Engineer: How does a helical minibinder cover exposed hydrophobic side chains and open strand edges while also suiting the charges around them? That is the problem at this site on a DUF3293 domain-containing protein from Ferrovibrio.

The target sequence is: MRGYRATTYAVTLPAKNHIDCEMLGLRLDENSPQADTFLKTVKAQSITCLNAWNPQSRVLNVTRNMAAHQRLRRDLAGYTALPHLGVPDRSTWRPEPGFAVLDLETEKAMALAQRHGQFGIVRYERGGIAELILTRLALK

The starting binder, 81 residues long, is: SSKRLNNYQLSEGIFEAIEEVLKFLEKEGAPKELIAKVKEHLKRVKKLLEENGKTEEQRRRFSKSTFRKAFKHYYAVMNLV

Structure prediction before any mutation:
Amino acid sequence: MRGYRATTYAVTLPAKNHIDCEMLGLRLDENSPQADTFLKTVKAQSITCLNAWNPQSRVLNVTRNMAAHQRLRRDLAGYTALPHLGVPDRSTWRPEPGFAVLDLETEKAMALAQRHGQFGIVRYERGGIAELILTRLALK
Amino acid sequence: SSKRLNNYQLSEGIFEAIEEVLKFLEKEGAPKELIAKVKEHLKRVKKLLEENGKTEEQRRRFSKSTFRKAFKHYYAVMNLV
Repeated sequence: MRGYRATTYAVTLPAKNHIDCEMLGLRLDENSPQADTFLKTVKAQSITCLNAWNPQSRVLNVTRNMAAHQRLRRDLAGYTALPHLGVPDRSTWRPEPGFAVLDLETEKAMALAQRHGQFGIVRYERGGIAELILTRLALK
Repeated sequence: SSKRLNNYQLSEGIFEAIEEVLKFLEKEGAPKELIAKVKEHLKRVKKLLEENGKTEEQRRRFSKSTFRKAFKHYYAVMNLV
């Protein structure tokens, strides 16, 4: 576990006025009443956090990371994808931009994560807990 | 006692994320007006951190309201790019 448990998965929740926003912070193995309330309000069942930053946990220059980020954004066309930021507790690892995607199917999420060289995704289903799901890349 | 990030540490993460975006824009030669907008957001987040986190006690008591202001800047930046 490369620090996934020592990370806050910050999700931007749009406010009704589009000017304000709220932040939802997910932690692995924890429920989130705030996430449950948000999901009920927008009539969605799940949030999946994934990113394209630093594939295989190798530090890339920002140009390559932004290019990968923009490719992932295009791959998520058709879904509601909210800004996401992975913020490690006390790591020299820098925060990683990404997406929190509503109702993204686990199979598609895993395929996208694999394509972008990511070791895992974080999935929160309404009424549940935030769970880490590892890709085949992490199992090697 | 908790290893969870407090609101100040989360706001520091926001500052760093906006910094990375700014580096990207400068390296790619983005329009000067876009760079200026992102720099202003970065400056605003830096100010929030400096004004509300001068001491360890202030950092521990860093308000949720102040954090939300920092997060609005991140939201605005990520919507620009």

Analyst: The binder lays its first and fourth helices across the site. All structures and effects here come from computation rather than experiment.

Engineer: The binder's loop residue Arg4 forms a salt bridge with target Glu30 but rests against the like-charged Arg27. What does Arg4Pro do?

Analyst: Predicted binding is about the same, so the starting design remains the incumbent, our best so far. Proline only grazes target Arg27 and Asp89. Losing an attraction and a repulsion together may cancel out.

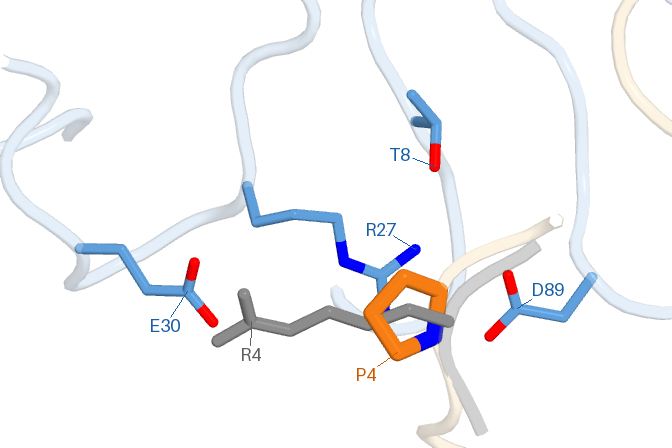
Arg4Pro near target Arg27, Glu30 and Asp89, with the old side chain gray, the new one orange and target residues blue. Each close-up shows one of several predicted models, with close polar atoms joined by dashes; a bond that most other predictions lack is treated as absent in the text.

Engineer: In the first helix, Glu16 lies against target Pro95. What about Glu16Arg?

Analyst: The charge reversal leaves predicted binding essentially unchanged and is not kept. Arginine still meets Pro95 and adds a hydrogen bond to the backbone of target Ser91, perhaps too exposed to water to count for much.

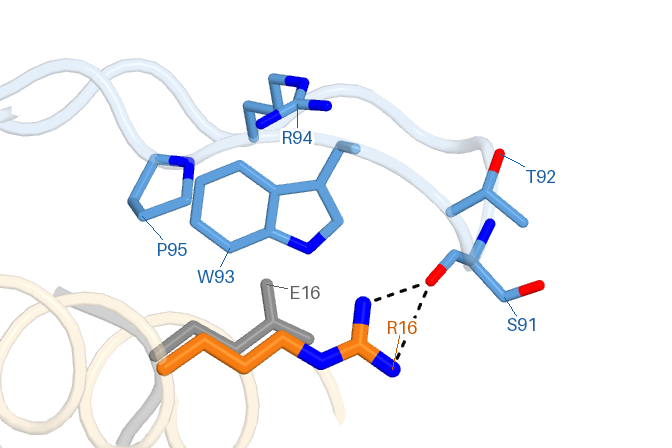
Glu16Arg beside target Ser91, Arg94 and Pro95.

Engineer: Binder Glu20 forms a salt bridge with target Arg94, and binder Glu28 hydrogen-bonds to target Thr63. How does Glu20Trp with Glu28Leu fare?

Analyst: This mutant is predicted to bind more weakly. It has no reliable placement, so its contacts are unknown. Replacing two polar partners with hydrophobic groups may be the cost, though neither mutation is isolated.

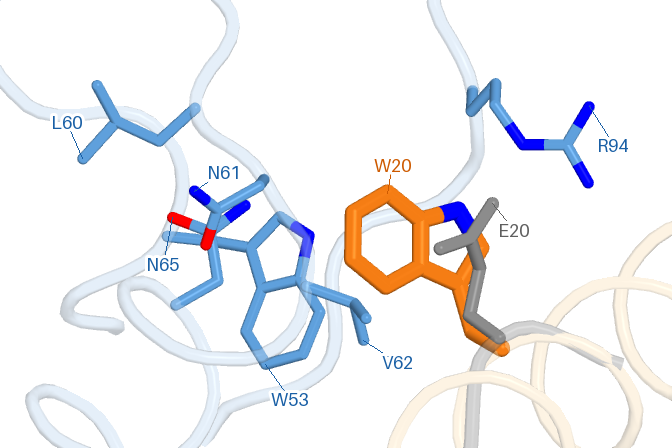
Glu20Trp, overlaid on the earlier design's pose, near target Trp53, Val62 and Arg94.

Engineer: In the fourth helix, Tyr75 touches target Thr12, Cys21 and Pro83, while Met78 meets target His69. And Tyr75Met with Met78Gln?

Analyst: Predicted binding is weaker, and the incumbent stays. The bound arrangement is uncertain, but a polar amide may substitute poorly for methionine's hydrophobic packing. The change at 75 could also contribute.

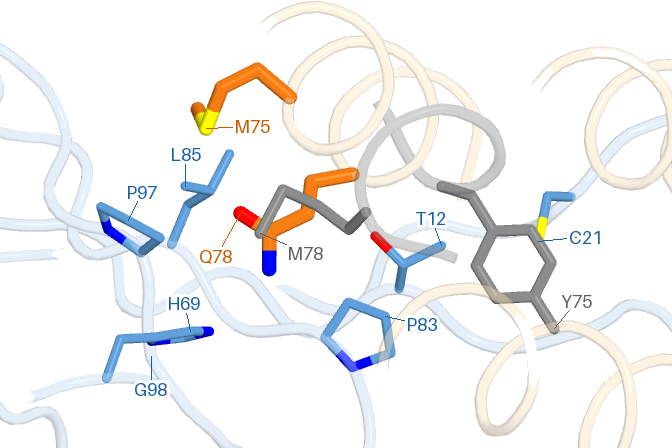
Tyr75Met and Met78Gln among target Thr12, Cys21, His69 and Pro83.

Engineer: On the same helix, Phe67 leans on target Met23. What happens with Phe67Arg?

Analyst: Predicted binding becomes much stronger, making this the incumbent. Arginine keeps the Met23 contact. Elsewhere, binder Ile14 reaches target Leu85, binder Lys72 reaches target Ile19, and the backbone of binder Met78 hydrogen-bonds to target Arg73. Arginine's stem may supply the packing while its charged tip suits solvent better than a phenyl ring.

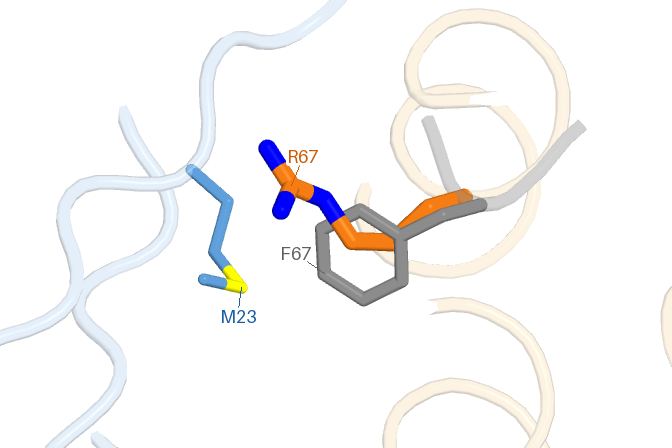
Phe67Arg against target Met23.

Engineer: Binder Arg68 touches target Cys21 and forms a salt bridge with Glu22. The binder's terminal Val81 touches target Met66, and its backbone hydrogen-bonds to Gln70 and Arg73. What of Arg68Thr with Val81Ser?

Analyst: Much weaker binding is predicted, with no dependable pose. Serine may give up useful hydrophobic contact, and threonine loses the charge and favors helices less. Their shares cannot be separated.

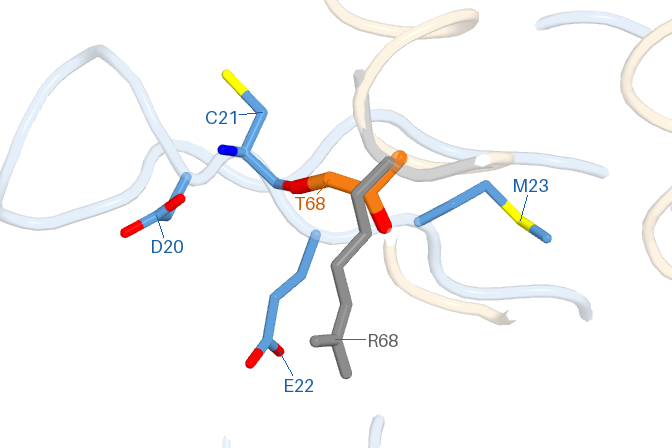
Arg68Thr near target Cys21, Glu22 and Met23.

Engineer: Gly13, in the first helix, only brushes target Leu85 and Pro95. How does Gly13Trp compare?

Analyst: It is far weaker than the incumbent in predicted binding, and its position on the target is unresolved. A bulky, rigid indole probably cannot fit where the helix passes so close.

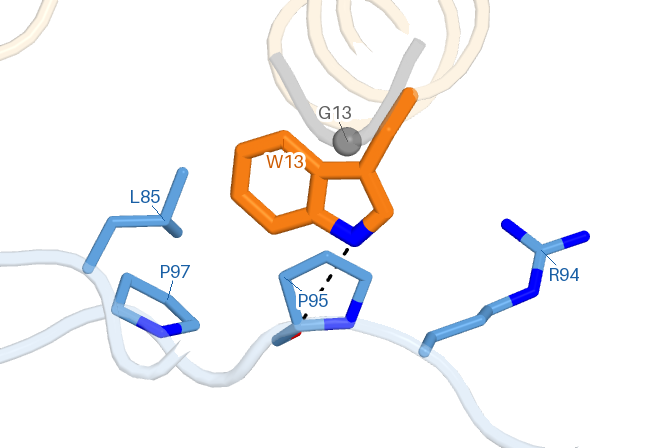
Gly13Trp beside target Leu85, Pro95 and Pro97.

Engineer: Binder Tyr74 lies along target Pro83, His84 and Leu85, hydrogen-bonding to the His84 backbone. Binder Met78 now touches target His69 and Pro83, besides its backbone bond to Arg73. What comes of Tyr74Leu with Met78Gln?

Analyst: The pair makes predicted binding much weaker and yields no trustworthy placement. Leucine lacks tyrosine's ring and hydroxyl, which may both matter. Still, both mutants carrying Met78Gln lose ground, so position 74 cannot take all the blame on this evidence.

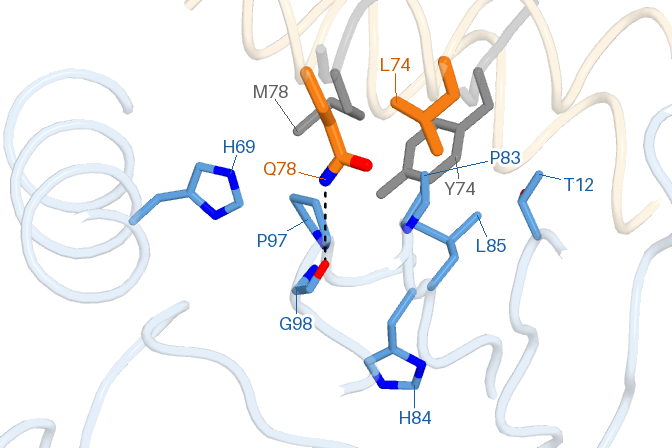
Tyr74Leu and Met78Gln near target His69, Pro83, His84 and Leu85.

Engineer: Binder Arg67 rests on target Met23, while binder Lys72 touches target Ile19 and Cys21 and hydrogen-bonds to the Ile19 backbone. And Arg67Met with Lys72Ile?

Analyst: Predicted binding weakens. Methionine still meets Met23, and isoleucine touches target Asp20 and Cys21 without the hydrogen bond. Binder Leu10 also loses target Met23, and binder Met78 loses target Pro83. This edge may prefer long side chains with polar tips.

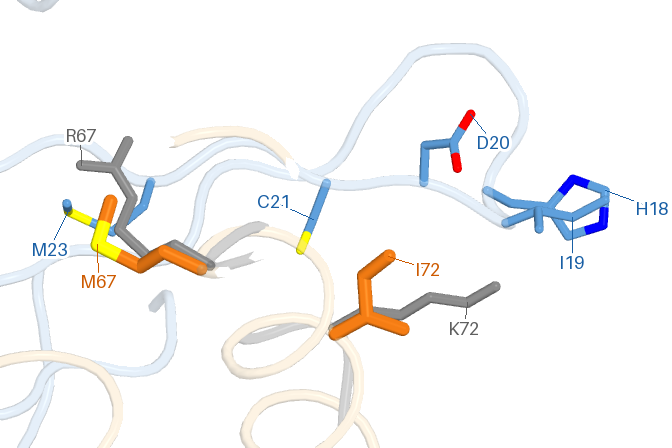
Arg67Met and Lys72Ile along target Ile19, Asp20, Cys21 and Met23.

Engineer: What about Arg68Asn alone, replacing the arginine that touches target Cys21 and pairs with Glu22?

Analyst: It becomes the incumbent, with far stronger predicted binding and Arg67 retained. Asparagine lies against Glu22 and hydrogen-bonds to the backbone of target Met23, although binder Lys72 loses its packing against target Ile19. A short amide meeting a strand backbone may be worth more than a flexible, exposed salt bridge. The earlier threonine has no such amide.

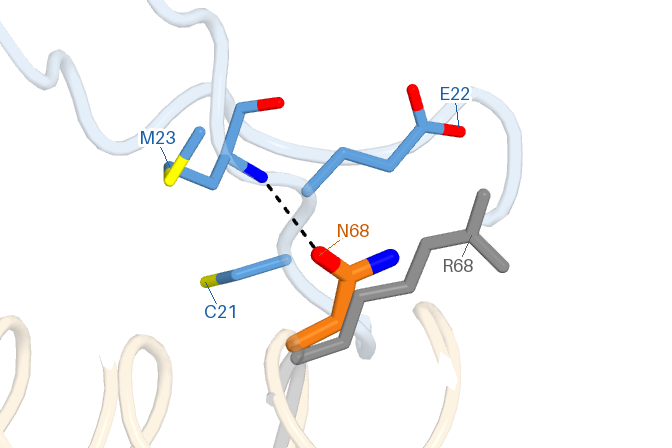
Arg68Asn beside target Cys21, Glu22 and Met23.

Engineer: In the first helix, Gln9 has no lasting partner, and Phe24 covers target Val62, Thr63 and Met66. How does Gln9Ile with Phe24Tyr do?

Analyst: Predicted binding holds level, so neither is kept. Tyrosine covers the same residues, and isoleucine reaches target Asp89. Other contacts come and go: binder Arg67 bonds to the target's Met23 backbone, for instance, while binder Leu5 leaves target Val87. The gains and losses may balance.

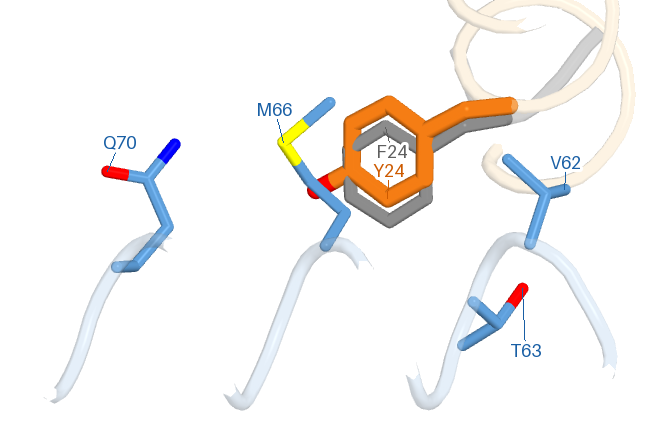
Phe24Tyr against target Val62, Thr63 and Met66.

Engineer: Glu20Asp shortens the binder's salt-bridge partner for target Arg94. Does that matter?

Analyst: Hardly, for predicted binding, and Glu20 stays. Aspartate keeps the bridge and touches target Val62, while binder Glu19 also pairs with Arg94. Either acid seems able to reach this flexible partner.

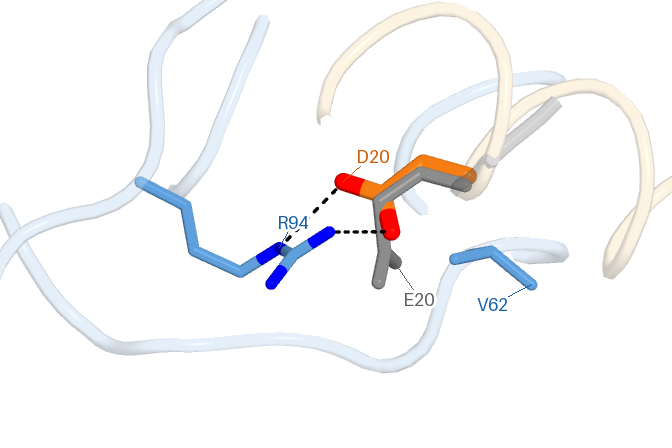
Glu20Asp with target Val62 and Arg94.

Engineer: Ser2, in the binder's opening loop, hydrogen-bonds to target Asp89. What does Ser2Met bring?

Analyst: No appreciable change in predicted binding, so serine remains. Methionine lies against target Ala6, Asp89 and Arg90, apparently an even trade of a hydrogen bond for packing.

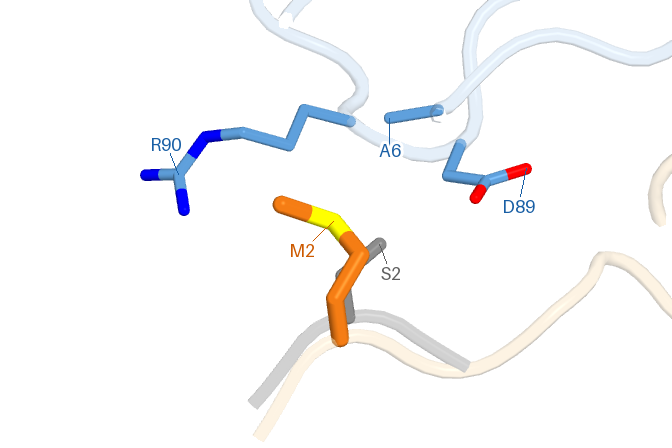
Ser2Met near target Ala6, Asp89 and Arg90.

Engineer: Take Glu20Thr with Val81Tyr. The glutamate pairs with target Arg94, and the valine touches target Met66 while its backbone bonds to Gln70 and Arg73.

Analyst: Binding is predicted to be weaker. Threonine touches target Trp53 but has no salt bridge, and tyrosine keeps Met66 without the backbone bonds. Binder Phe24 also loses target Val62. Either set of missing polar links could account for the decline.

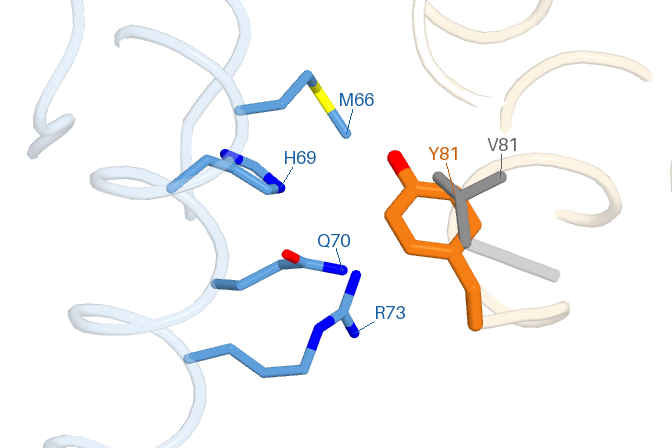
Val81Tyr beside target Met66, Gln70 and Arg73.

Engineer: Binder Lys23 just skims target Val62, and binder Tyr75 contacts target Thr12, Cys21 and Pro83. What about Lys23Glu with Tyr75Ala?

Analyst: Predicted binding is stronger, and both mutations join the incumbent. Glutamate settles against Val62, while alanine keeps Thr12 and Pro83. The first helix gains contacts with target Val62 and Met66 and sheds some with Met23 and Leu85. An acid may suit the vicinity of target Arg94, or the smaller residue at 75 may let the binder reseat. Neither earns the credit alone.

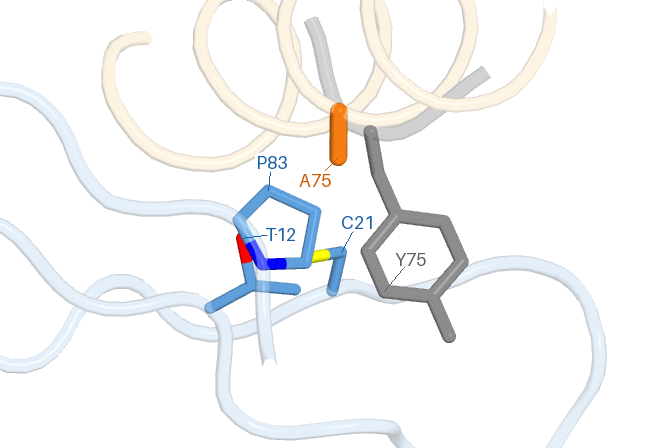
Tyr75Ala near target Thr12, Cys21 and Pro83.

Engineer: Phe71, in the fourth helix, sits on target Ala10, Val11, Thr12 and Met23. How does Phe71Tyr fare?

Analyst: It roughly matches the incumbent in predicted binding and is not adopted. The ring keeps its partners and adds hydrogen bonds to target Thr12 and the Pro83 backbone. Those may only repay the cost of stripping water from the hydroxyl.

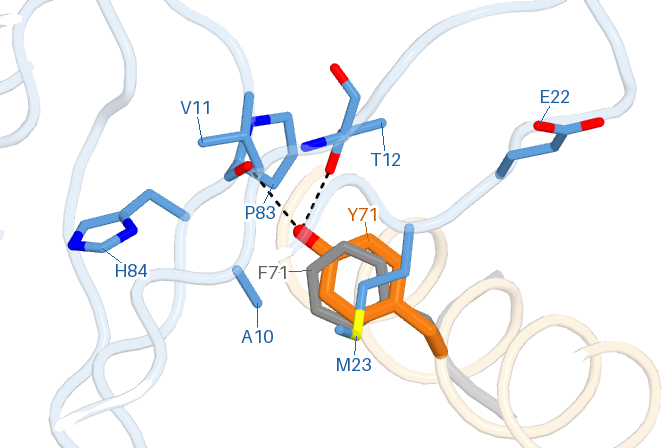
Phe71Tyr among target Ala10, Val11, Thr12, Met23 and Pro83.

Engineer: Binder Arg4 still sits against target Arg27 and pairs with Glu30. What does Arg4Pro do in this background?

Analyst: Predicted binding again stays about level, and arginine remains. Proline touches Arg27, with the loss of the salt bridge plausibly offset by relief from repulsion.

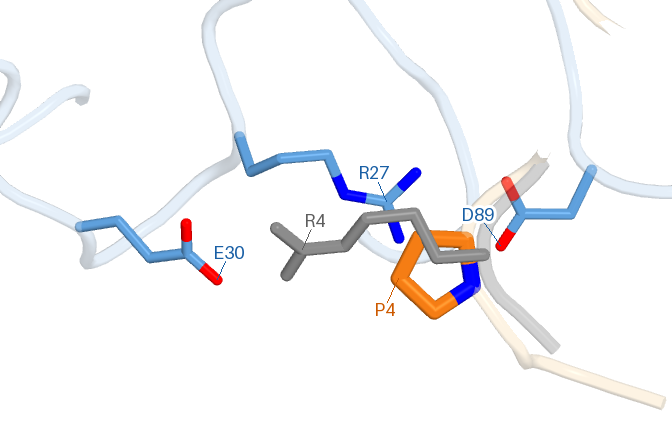
Arg4Pro beside target Arg27, Glu30 and Asp89.

Engineer: Binder Gly13 now lightly contacts target Leu85, Val87 and Pro95. And Gly13Met?

Analyst: There is little difference in predicted binding, so glycine stays. Methionine rests on Val87 and Pro95. Its flexible chain can presumably bend away where tryptophan cannot.

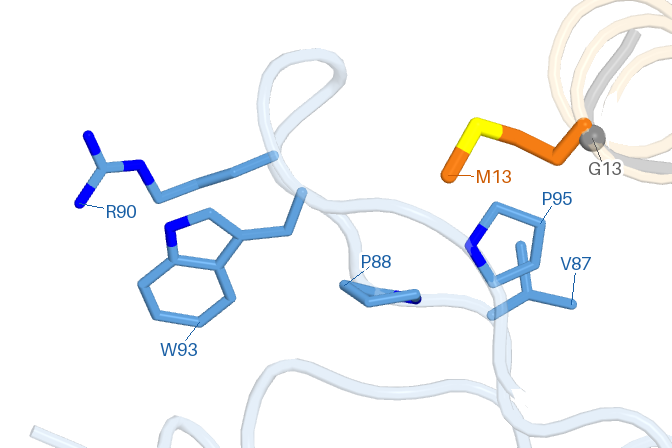
Gly13Met near target Val87, Trp93 and Pro95.

Engineer: Which design comes out best?

Analyst: The one carrying Lys23Glu, Phe67Arg, Arg68Asn and Tyr75Ala. Its predicted binding is much stronger than the starting design's, and its interface is modelled with confidence.

Its sequence is: SSKRLNNYQLSEGIFEAIEEVLEFLEKEGAPKELIAKVKEHLKRVKKLLEENGKTEEQRRRFSKSTRNKAFKHYAAVMNLV

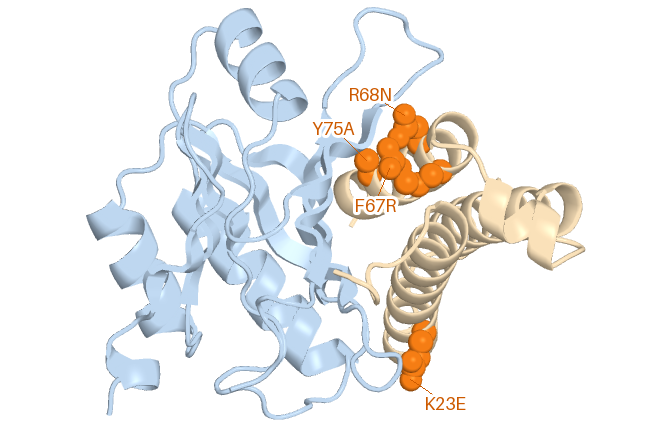
The whole final complex, with the target pale blue, the binder pale orange and side chains that differ from the start as orange spheres.

Engineer: So what does this target want from a binder?

Analyst: The predictions favor a hydrophobic center with polar edges. In the center, an aromatic ring at binder 71 covers target Ala10 to Thr12 and Met23, and another at binder 24 covers target Val62 and Met66. Phenylalanine or tyrosine serves at both. Binder Tyr74 bonds to the target's His84 backbone, binder Met78 meets target His69, and binder Val81 meets target Met66. All three appear worth keeping, though that evidence comes from paired mutations.

At the edges, the clearest preferences are arginine at binder 67 and asparagine at 68, both bonding to the target's Met23 backbone. The predictions also favor an acid at binder 20 facing target Arg94, probably lysine at binder 72, and binder Glu23 together with Ala75.

They argue against tryptophan at binder 13 and against the combinations that remove polar links or put glutamine at 78. The substitutions at binder 2, 4 and 16 make little difference, and added contacts alone do not ensure stronger predicted binding.